A leucine lay on a helix crowded with charged side chains, a spot of grease among lysines, arginines and acids. It belonged to a Tctex-1 family protein from Hexamitidae, the target of a 115-residue nanobody. All structures and outcomes here came from computer modelling of the interface, and none was confirmed by experiment.

Target sequence, possibly a single domain: MDTIRTEITELARPSAPAKRFDRQKAHEEMKQIVERRLRGRQYDSEDCAKVSKELADEIRAKVRLISDSRFKICVSVTIIGQKGQGIRSENKCYFDADADAELRHVYQNDDIICIANLYAVYYY

Starting nanobody: QVQLQESGGGLVQAGGSLRLSCAASGSISGDYLLTWYRQAPGKQREWVATMLSGGTTYYASSVEGRFTLSRDNAKNTVYLQMNSLKPEDTAVYYCNLELSSGSYWGQGTQVTVSS

Numbering ran sequentially along each chain, not by an antibody scheme. The leucine was the target's Leu65, and the nanobody's Leu33, in CDR1, rested against it, Ala61 and Lys62. The nanobody's Asp31, Glu98 and Glu64 formed salt bridges with the target's Arg64, Lys62 and Lys50, respectively. From CDR2, Leu52 and Tyr58 met the target's Ala61, Glu54 and Asp57, while framework residues Tyr37 and Trp47 met its Arg36 and Arg37. Every swap was made in the nanobody, on the best design so far, and judged against that design.

The first design, Y32W/Y58K, was a far poorer predicted binder. Tyr32 in CDR1 had only grazed the target's Leu65, whereas Tyr58 had leaned on its Glu54 and hydrogen-bonded to its Asp57. Lysine might seem a natural partner for those acids, but it lacks the ring's broad surface. The variant could not be placed reliably, and neither swap could be blamed separately.

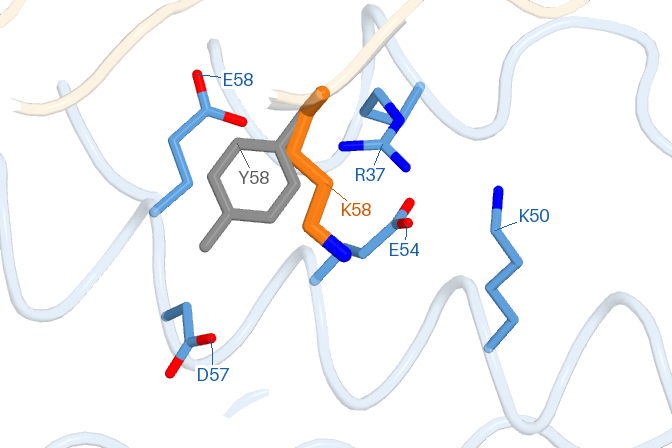
Y58K overlaid on the earlier pose near the target's Glu54, Asp57 and Glu58, with the old side chain gray, the new one orange and target residues blue. Dashes in these pictures mark polar contacts in a single prediction; a bond that most other predictions lack is treated as absent in the text.

With L33I, predicted binding was essentially unchanged. Isoleucine, a branched isomer of leucine, touched the same target residues, Ala61, Lys62 and Leu65, so this patch apparently accepted either shape. The starting design stayed in place.

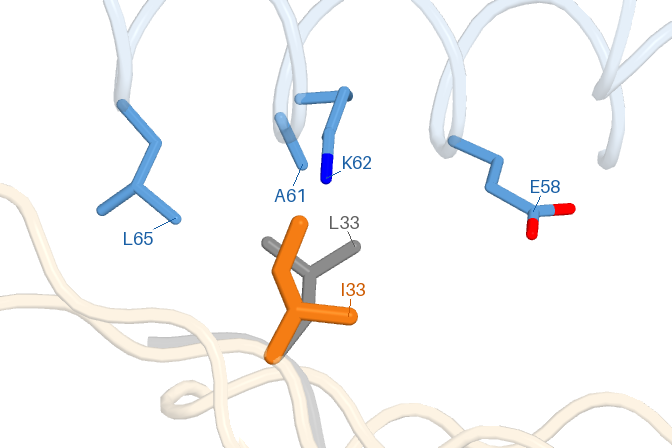
L33I beside the target's Ala61, Lys62 and Leu65.

D31F/E98F reduced predicted binding sharply. Phenylalanines in CDR1 and CDR3 replaced the acids that had paired with the target's Arg64 and Lys62, and no dependable complex emerged. The lost charges, the added bulk or both could have been responsible.

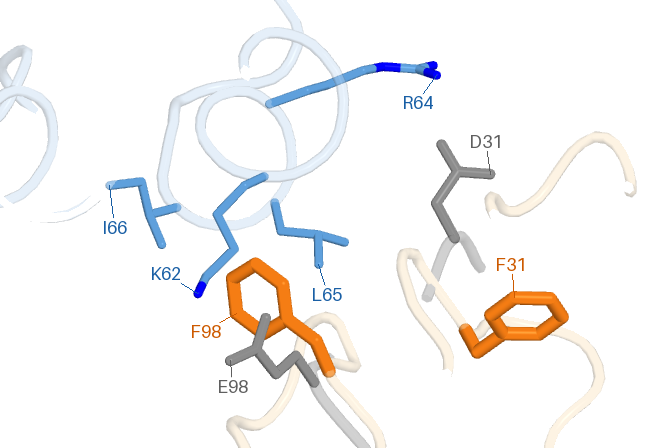
E98F and D31F on the earlier pose, near the target's Lys62, Arg64 and Leu65.

D31S/Y58G also made a much poorer predicted binder. Serine could not form the salt bridge to the target's Arg64, and glycine left no side chain to lie against its Glu54. Stripping two separate contacts at once probably explained why the binding position became uncertain.

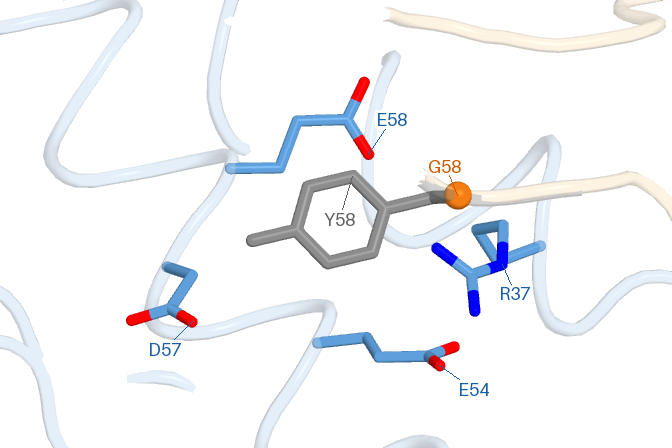
Y58G on the earlier pose, opposite the target's Glu54, Asp57 and Glu58.

Under D31G/S100G, predicted binding was reduced. Gly31 merely brushed the target's Leu65, as both serine and glycine did from position 100 in CDR3. The vanished salt bridge to Arg64 was the likeliest cost, although two glycines could also have loosened the loops.

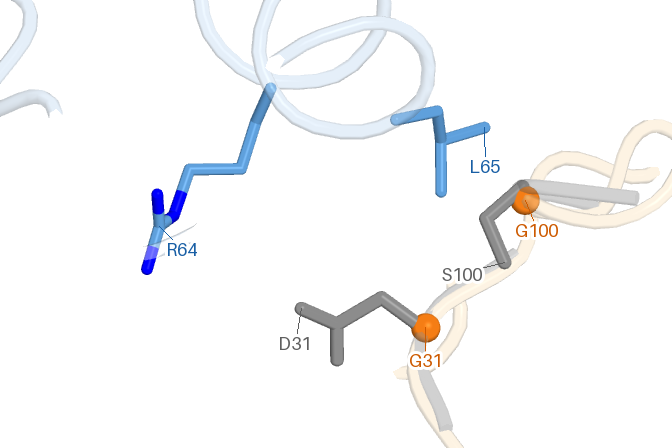
D31G and S100G with the target's Arg64 and Leu65.

L33I/S100R gave a better predicted binder and became the best design so far. Ile33 kept the leucine's contacts. Arg100 reached far beyond the serine, lying against the target's Leu65 and Ser69 and hydrogen-bonding to the backbone of Arg64 and Ser67. Exposed carbonyls at the end of a helix suit such a donor, which may have outweighed the positive charge of Arg64 nearby. Since L33I alone had been neutral, the arginine probably supplied the gain. Elsewhere, the target's Asp57 lost its hydrogen bond to Tyr58 and gained contact with Leu52.

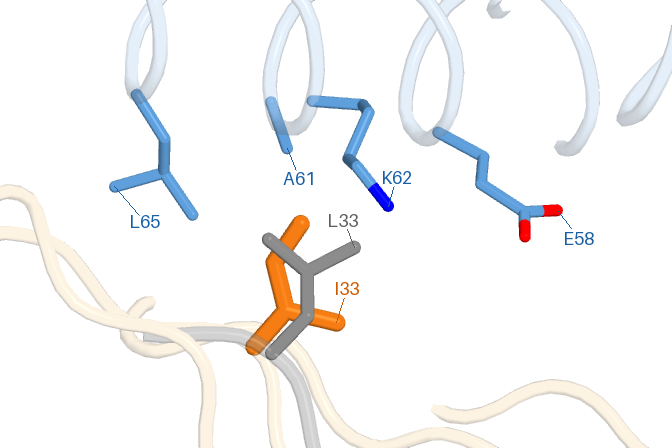
L33I among the target's Glu58, Ala61, Lys62 and Leu65.

Next came I33Q/L99W, and predicted binding was greatly reduced. Glutamine put a polar amide where isoleucine had covered the target's Ala61 and Leu65, and tryptophan enlarged a CDR3 residue that had scarcely reached Leu65. Either could have been disruptive, and the model offered no trustworthy pose to distinguish them.

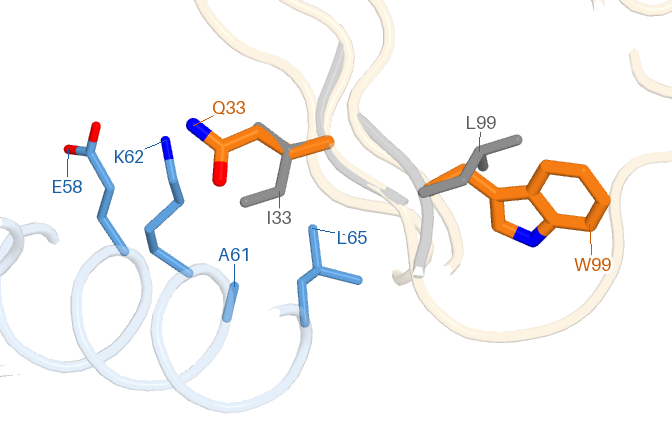
I33Q and L99W on the earlier pose, with the target's Ala61, Lys62 and Leu65.

D31W/T56D/Y58W was a poorer predicted binder. Trp31 spread over the target's Ala61, Arg64 and Leu65 but gave up the salt bridge. Trp58 added Asp57 to the tyrosine's partners, Glu54 and Glu58, while Asp56 in CDR2 brought a negative charge near that same Asp57. Meanwhile, Leu52 came away from the target's Asp57, and Arg100 from its Leu65. The larger rings may have displaced their neighbours.

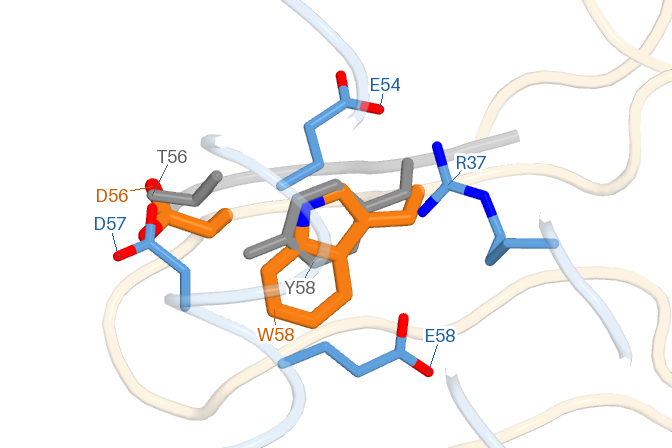
Y58W and T56D facing the target's Glu54, Asp57 and Glu58.

With Y32R/T56G/Y58K, predicted binding was heavily reduced. Tyr32 and Thr56 had made only glancing contact with the target's Leu65 and Asp57, but Tyr58 had covered its Glu54 and Glu58. As in the first design, a combination that replaced both tyrosines and put lysine at 58 left the complex unresolved.

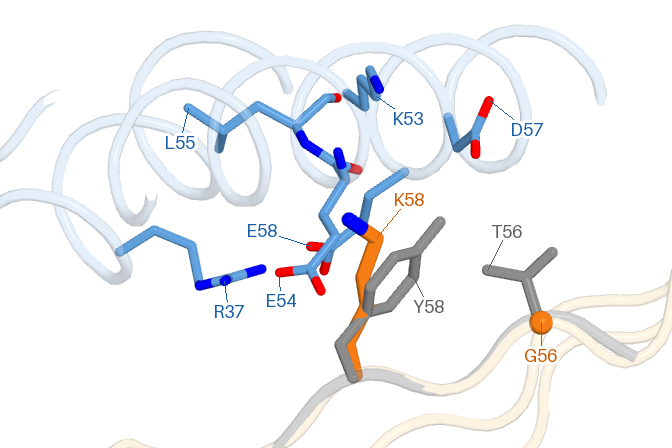
Y58K and T56G on the earlier pose, near the target's Glu54, Asp57 and Glu58.

T56D on its own improved predicted binding and was carried forward. The contacts did not readily explain this, because the aspartate sat near the target's Asp57, where like charges should repel. The nanobody's Thr50 gained a hydrogen bond to the target's Arg36 and Leu52 lost touch with Asp57, so CDR2 may have resettled. The result also pointed to one or both tryptophans as the trouble in D31W/T56D/Y58W.

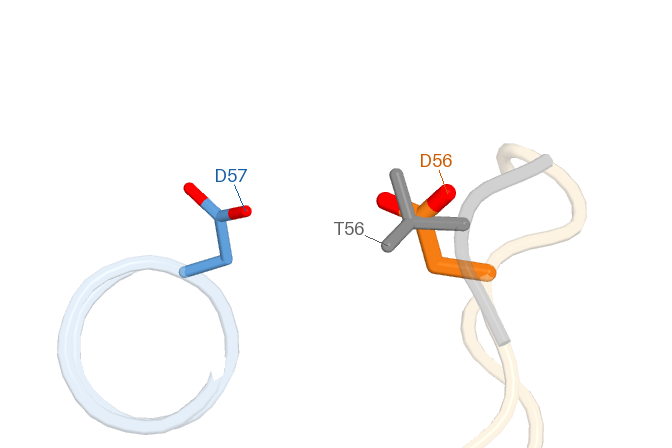
T56D next to the target's Asp57.

D56S/Y58N/R100K left predicted binding about level and was not kept. Ser56 removed the like-charge pairing, Asn58 traded ring contact for a hydrogen bond to the target's Glu58, and Leu52 gained contact with Asp57 and Glu58. Lys100 preserved both backbone hydrogen bonds and the contact with Leu65, though not Ser69. Lysine thus seemed able to do much of the arginine's work, but gains and losses among the swaps may have cancelled.

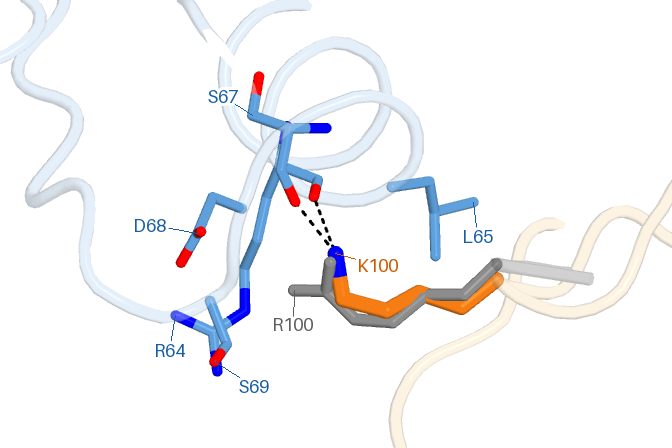
R100K beside the target's Arg64, Leu65, Ser67 and Ser69.

Y58H/R100F produced a far poorer predicted binder. Histidine offered the target's Glu54 and Glu58 a smaller, more polar ring, and the phenylalanine side chain could donate no hydrogen bonds to the backbone of Arg64 and Ser67. That loss was a plausible cause, but there was no credible pose to confirm it.

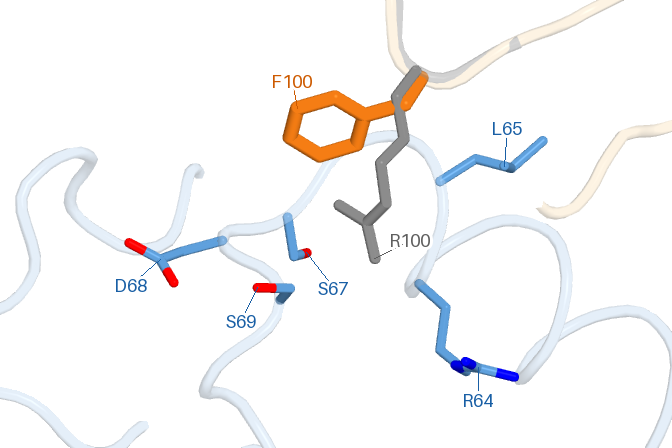
R100F on the earlier pose, by the target's Arg64, Leu65 and Ser67.

Predicted binding was strongly reduced by D56V/R100N. Val56 made no lasting contact, and Thr50 lost its hydrogen bond to the target's Arg36. Asn100 bonded to the backbone of Leu65 in place of Arg64 and Ser67, which suggested that a donor here also needed length, although the valine may have shared the blame.

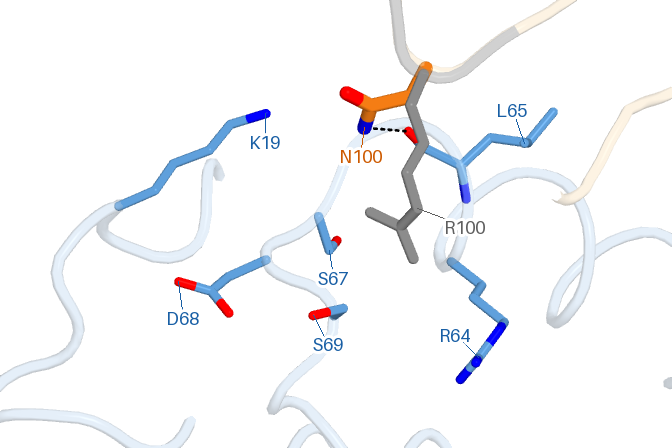
R100N near the target's Arg64, Leu65, Ser67 and Ser69.

I33V/Y58F/E98L was a better predicted binder and took over as the best design so far. Glu98 had bridged to the target's Lys62 but had also sat close to its negatively charged Glu29. Leucine gave up both the attraction and the repulsion, and nestled against Lys62, Leu65 and Ile66. The smaller Val33 kept Ala61 and Lys62 while releasing Leu65, and Phe58 held Glu54 and Glu58 without a hydroxyl. Thr50 gained a hydrogen bond to the target's Glu58, and Leu52 returned to Asp57. Fuller cover of the greasy patch was an appealing explanation, but no swap was tested singly.

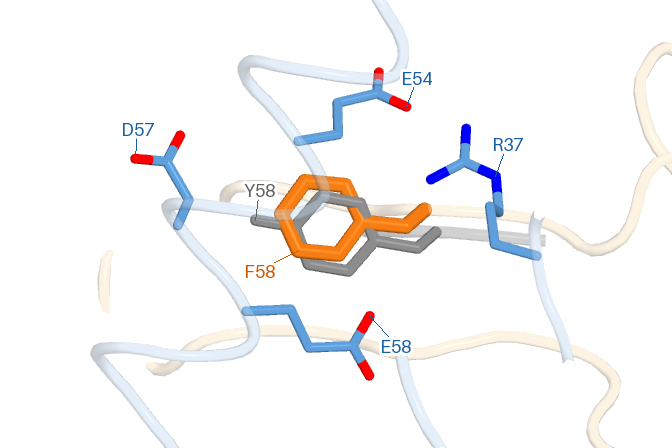
Y58F against the target's Glu54, Asp57 and Glu58.

V33F/D56E/L98R reduced predicted binding severely. Phenylalanine added bulk where valine had fitted against the target's Ala61 and Lys62, glutamate lengthened the acid near Asp57, and arginine brought positive charge toward Lys62 and the greasy patch. Crowding and repulsion were both possible, since the model could not settle on an arrangement.

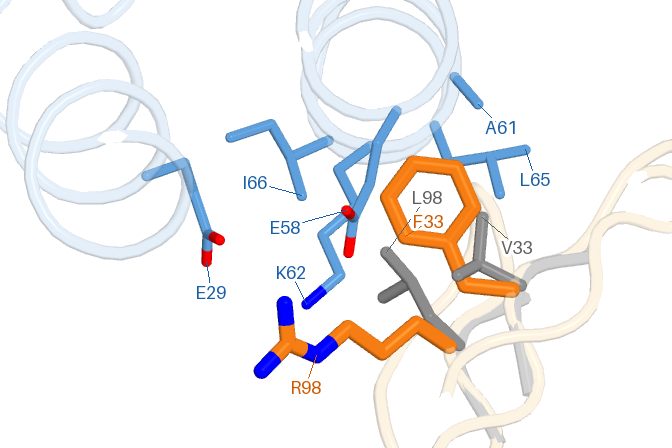
L98R and V33F on the earlier pose, near the target's Ala61, Lys62, Leu65 and Ile66.

L98Y/R100V made a poorer predicted binder. Tyr98 touched the same three target residues as leucine, and the nanobody's Tyr37 regained a hydrogen bond to Arg36. Val100 still met the target's Leu65 but lost Ser69 and both backbone hydrogen bonds, which made it the stronger suspect.

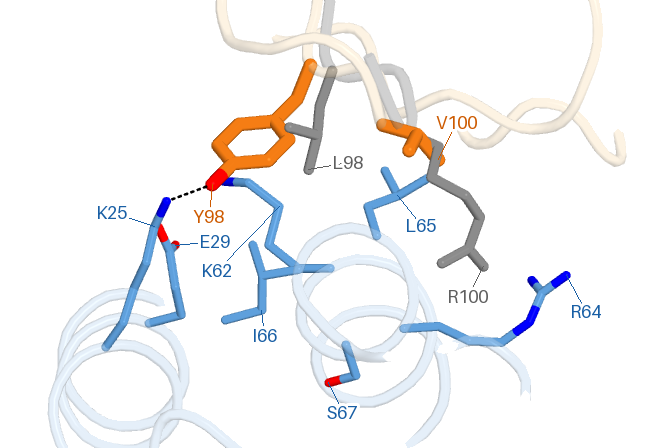
L98Y and R100V with the target's Lys62, Arg64, Leu65, Ile66 and Ser67.

For D31F/F58L/L98R, predicted binding was much reduced. The swaps removed the acid paired with the target's Arg64, took away the ring over Glu54 and Glu58, and again set arginine opposite Lys62. With three contact points altered and no reliable structure, the cause could not be narrowed down.

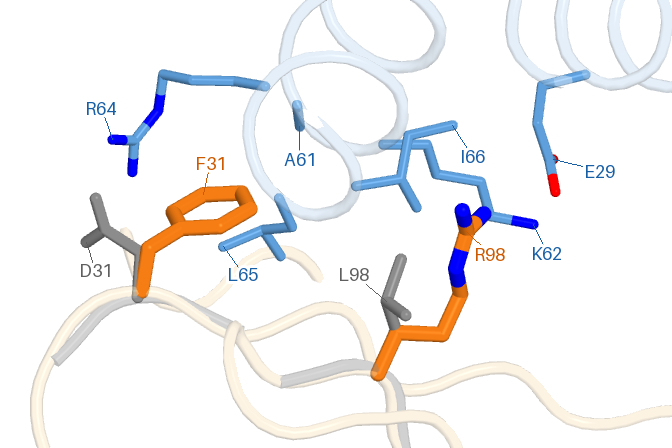
L98R and D31F on the earlier pose, by the target's Lys62, Arg64, Leu65 and Ile66.

The single swap L99F gave a far poorer predicted binder. Leu99 had hardly touched the target's Leu65, so direct contacts did not explain why the pose became uncertain. The leucine may have supported the shape of CDR3, between the contact residues Leu98 and Arg100, in a way that a larger ring could not. That would also fit the earlier design containing L99W.

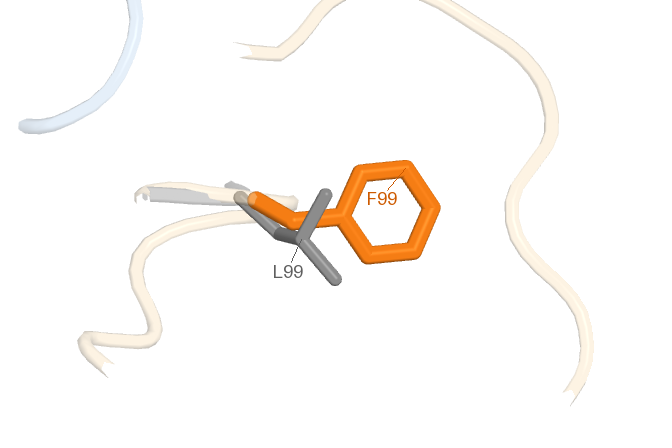
L99F on the earlier pose, with no target residue close enough to be drawn.

With L98W/R100T, predicted binding was reduced by a wide margin. The nanobody was modelled in a different position, where Trp98 lay against the target's Ile87, Arg88 and Ser89 and hydrogen-bonded to the Ile87 backbone. Thr100 found no stable partner. The new contacts apparently did not make up for leaving Leu65 and the end of its helix.

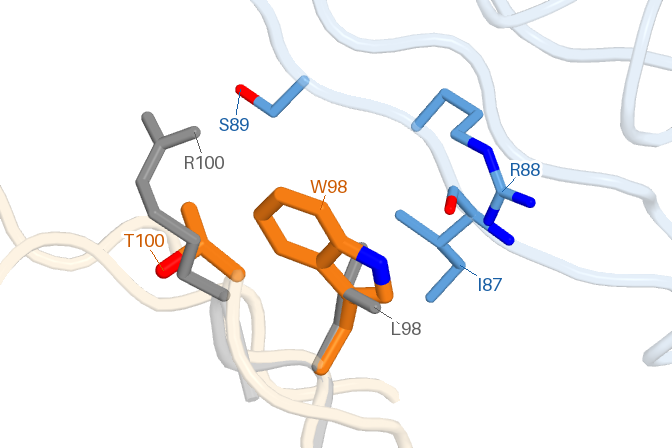
L98W and R100T, with the old binder laid onto the new pose near the target's Ile87, Arg88 and Ser89.

The best design overall was the one made by I33V/Y58F/E98L. It differed from the start by L33V/T56D/Y58F/E98L/S100R and was a far better predicted binder, with a confidently modelled interface.

Final nanobody: QVQLQESGGGLVQAGGSLRLSCAASGSISGDYVLTWYRQAPGKQREWVATMLSGGDTFYASSVEGRFTLSRDNAKNTVYLQMNSLKPEDTAVYYCNLLLRSGSYWGQGTQVTVSS

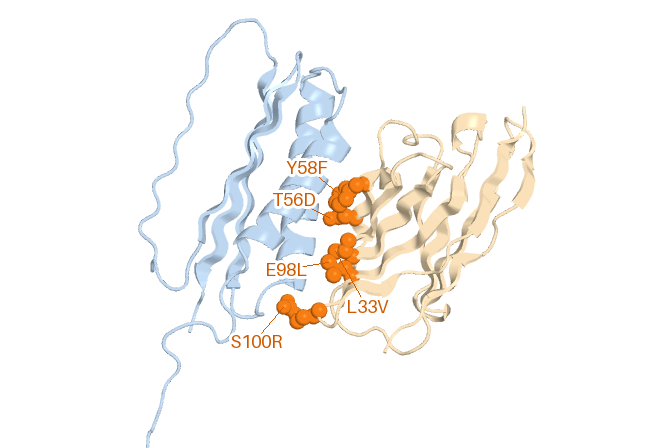
The whole final complex, with the target pale blue, the binder pale orange and the side chains that differ from the start as orange spheres.

Taken together, the predictions favored covering the target's Ala61, Lys62, Leu65 and Ile66 with modest aliphatic side chains: leucine, isoleucine or valine at nanobody position 33, and leucine at 98. At position 100 they favored a long, positive hydrogen-bond donor, arginine or perhaps lysine, reaching the backbone of the target's Arg64 and Ser67. Asp31 was worth keeping opposite Arg64, since every design without it fared worse, though it was never changed alone.

Against the target's acidic Glu54, Asp57 and Glu58, the predictions favored phenylalanine or tyrosine at 58, with asparagine tolerated in one combination, and, for unclear reasons, aspartate at 56. The unchanged Thr50 and Leu52 supported that region, while the nanobody's Trp47 covered the target's Arg36 and Arg37 and its Glu64 paired with Lys50. The clearest thing to avoid was an aromatic ring in place of Leu99. On evidence from combined swaps only, the predictions also went against short or nonpolar residues at 100, bulky or polar ones at 33, large rings or arginine at 98, and lysine at 58.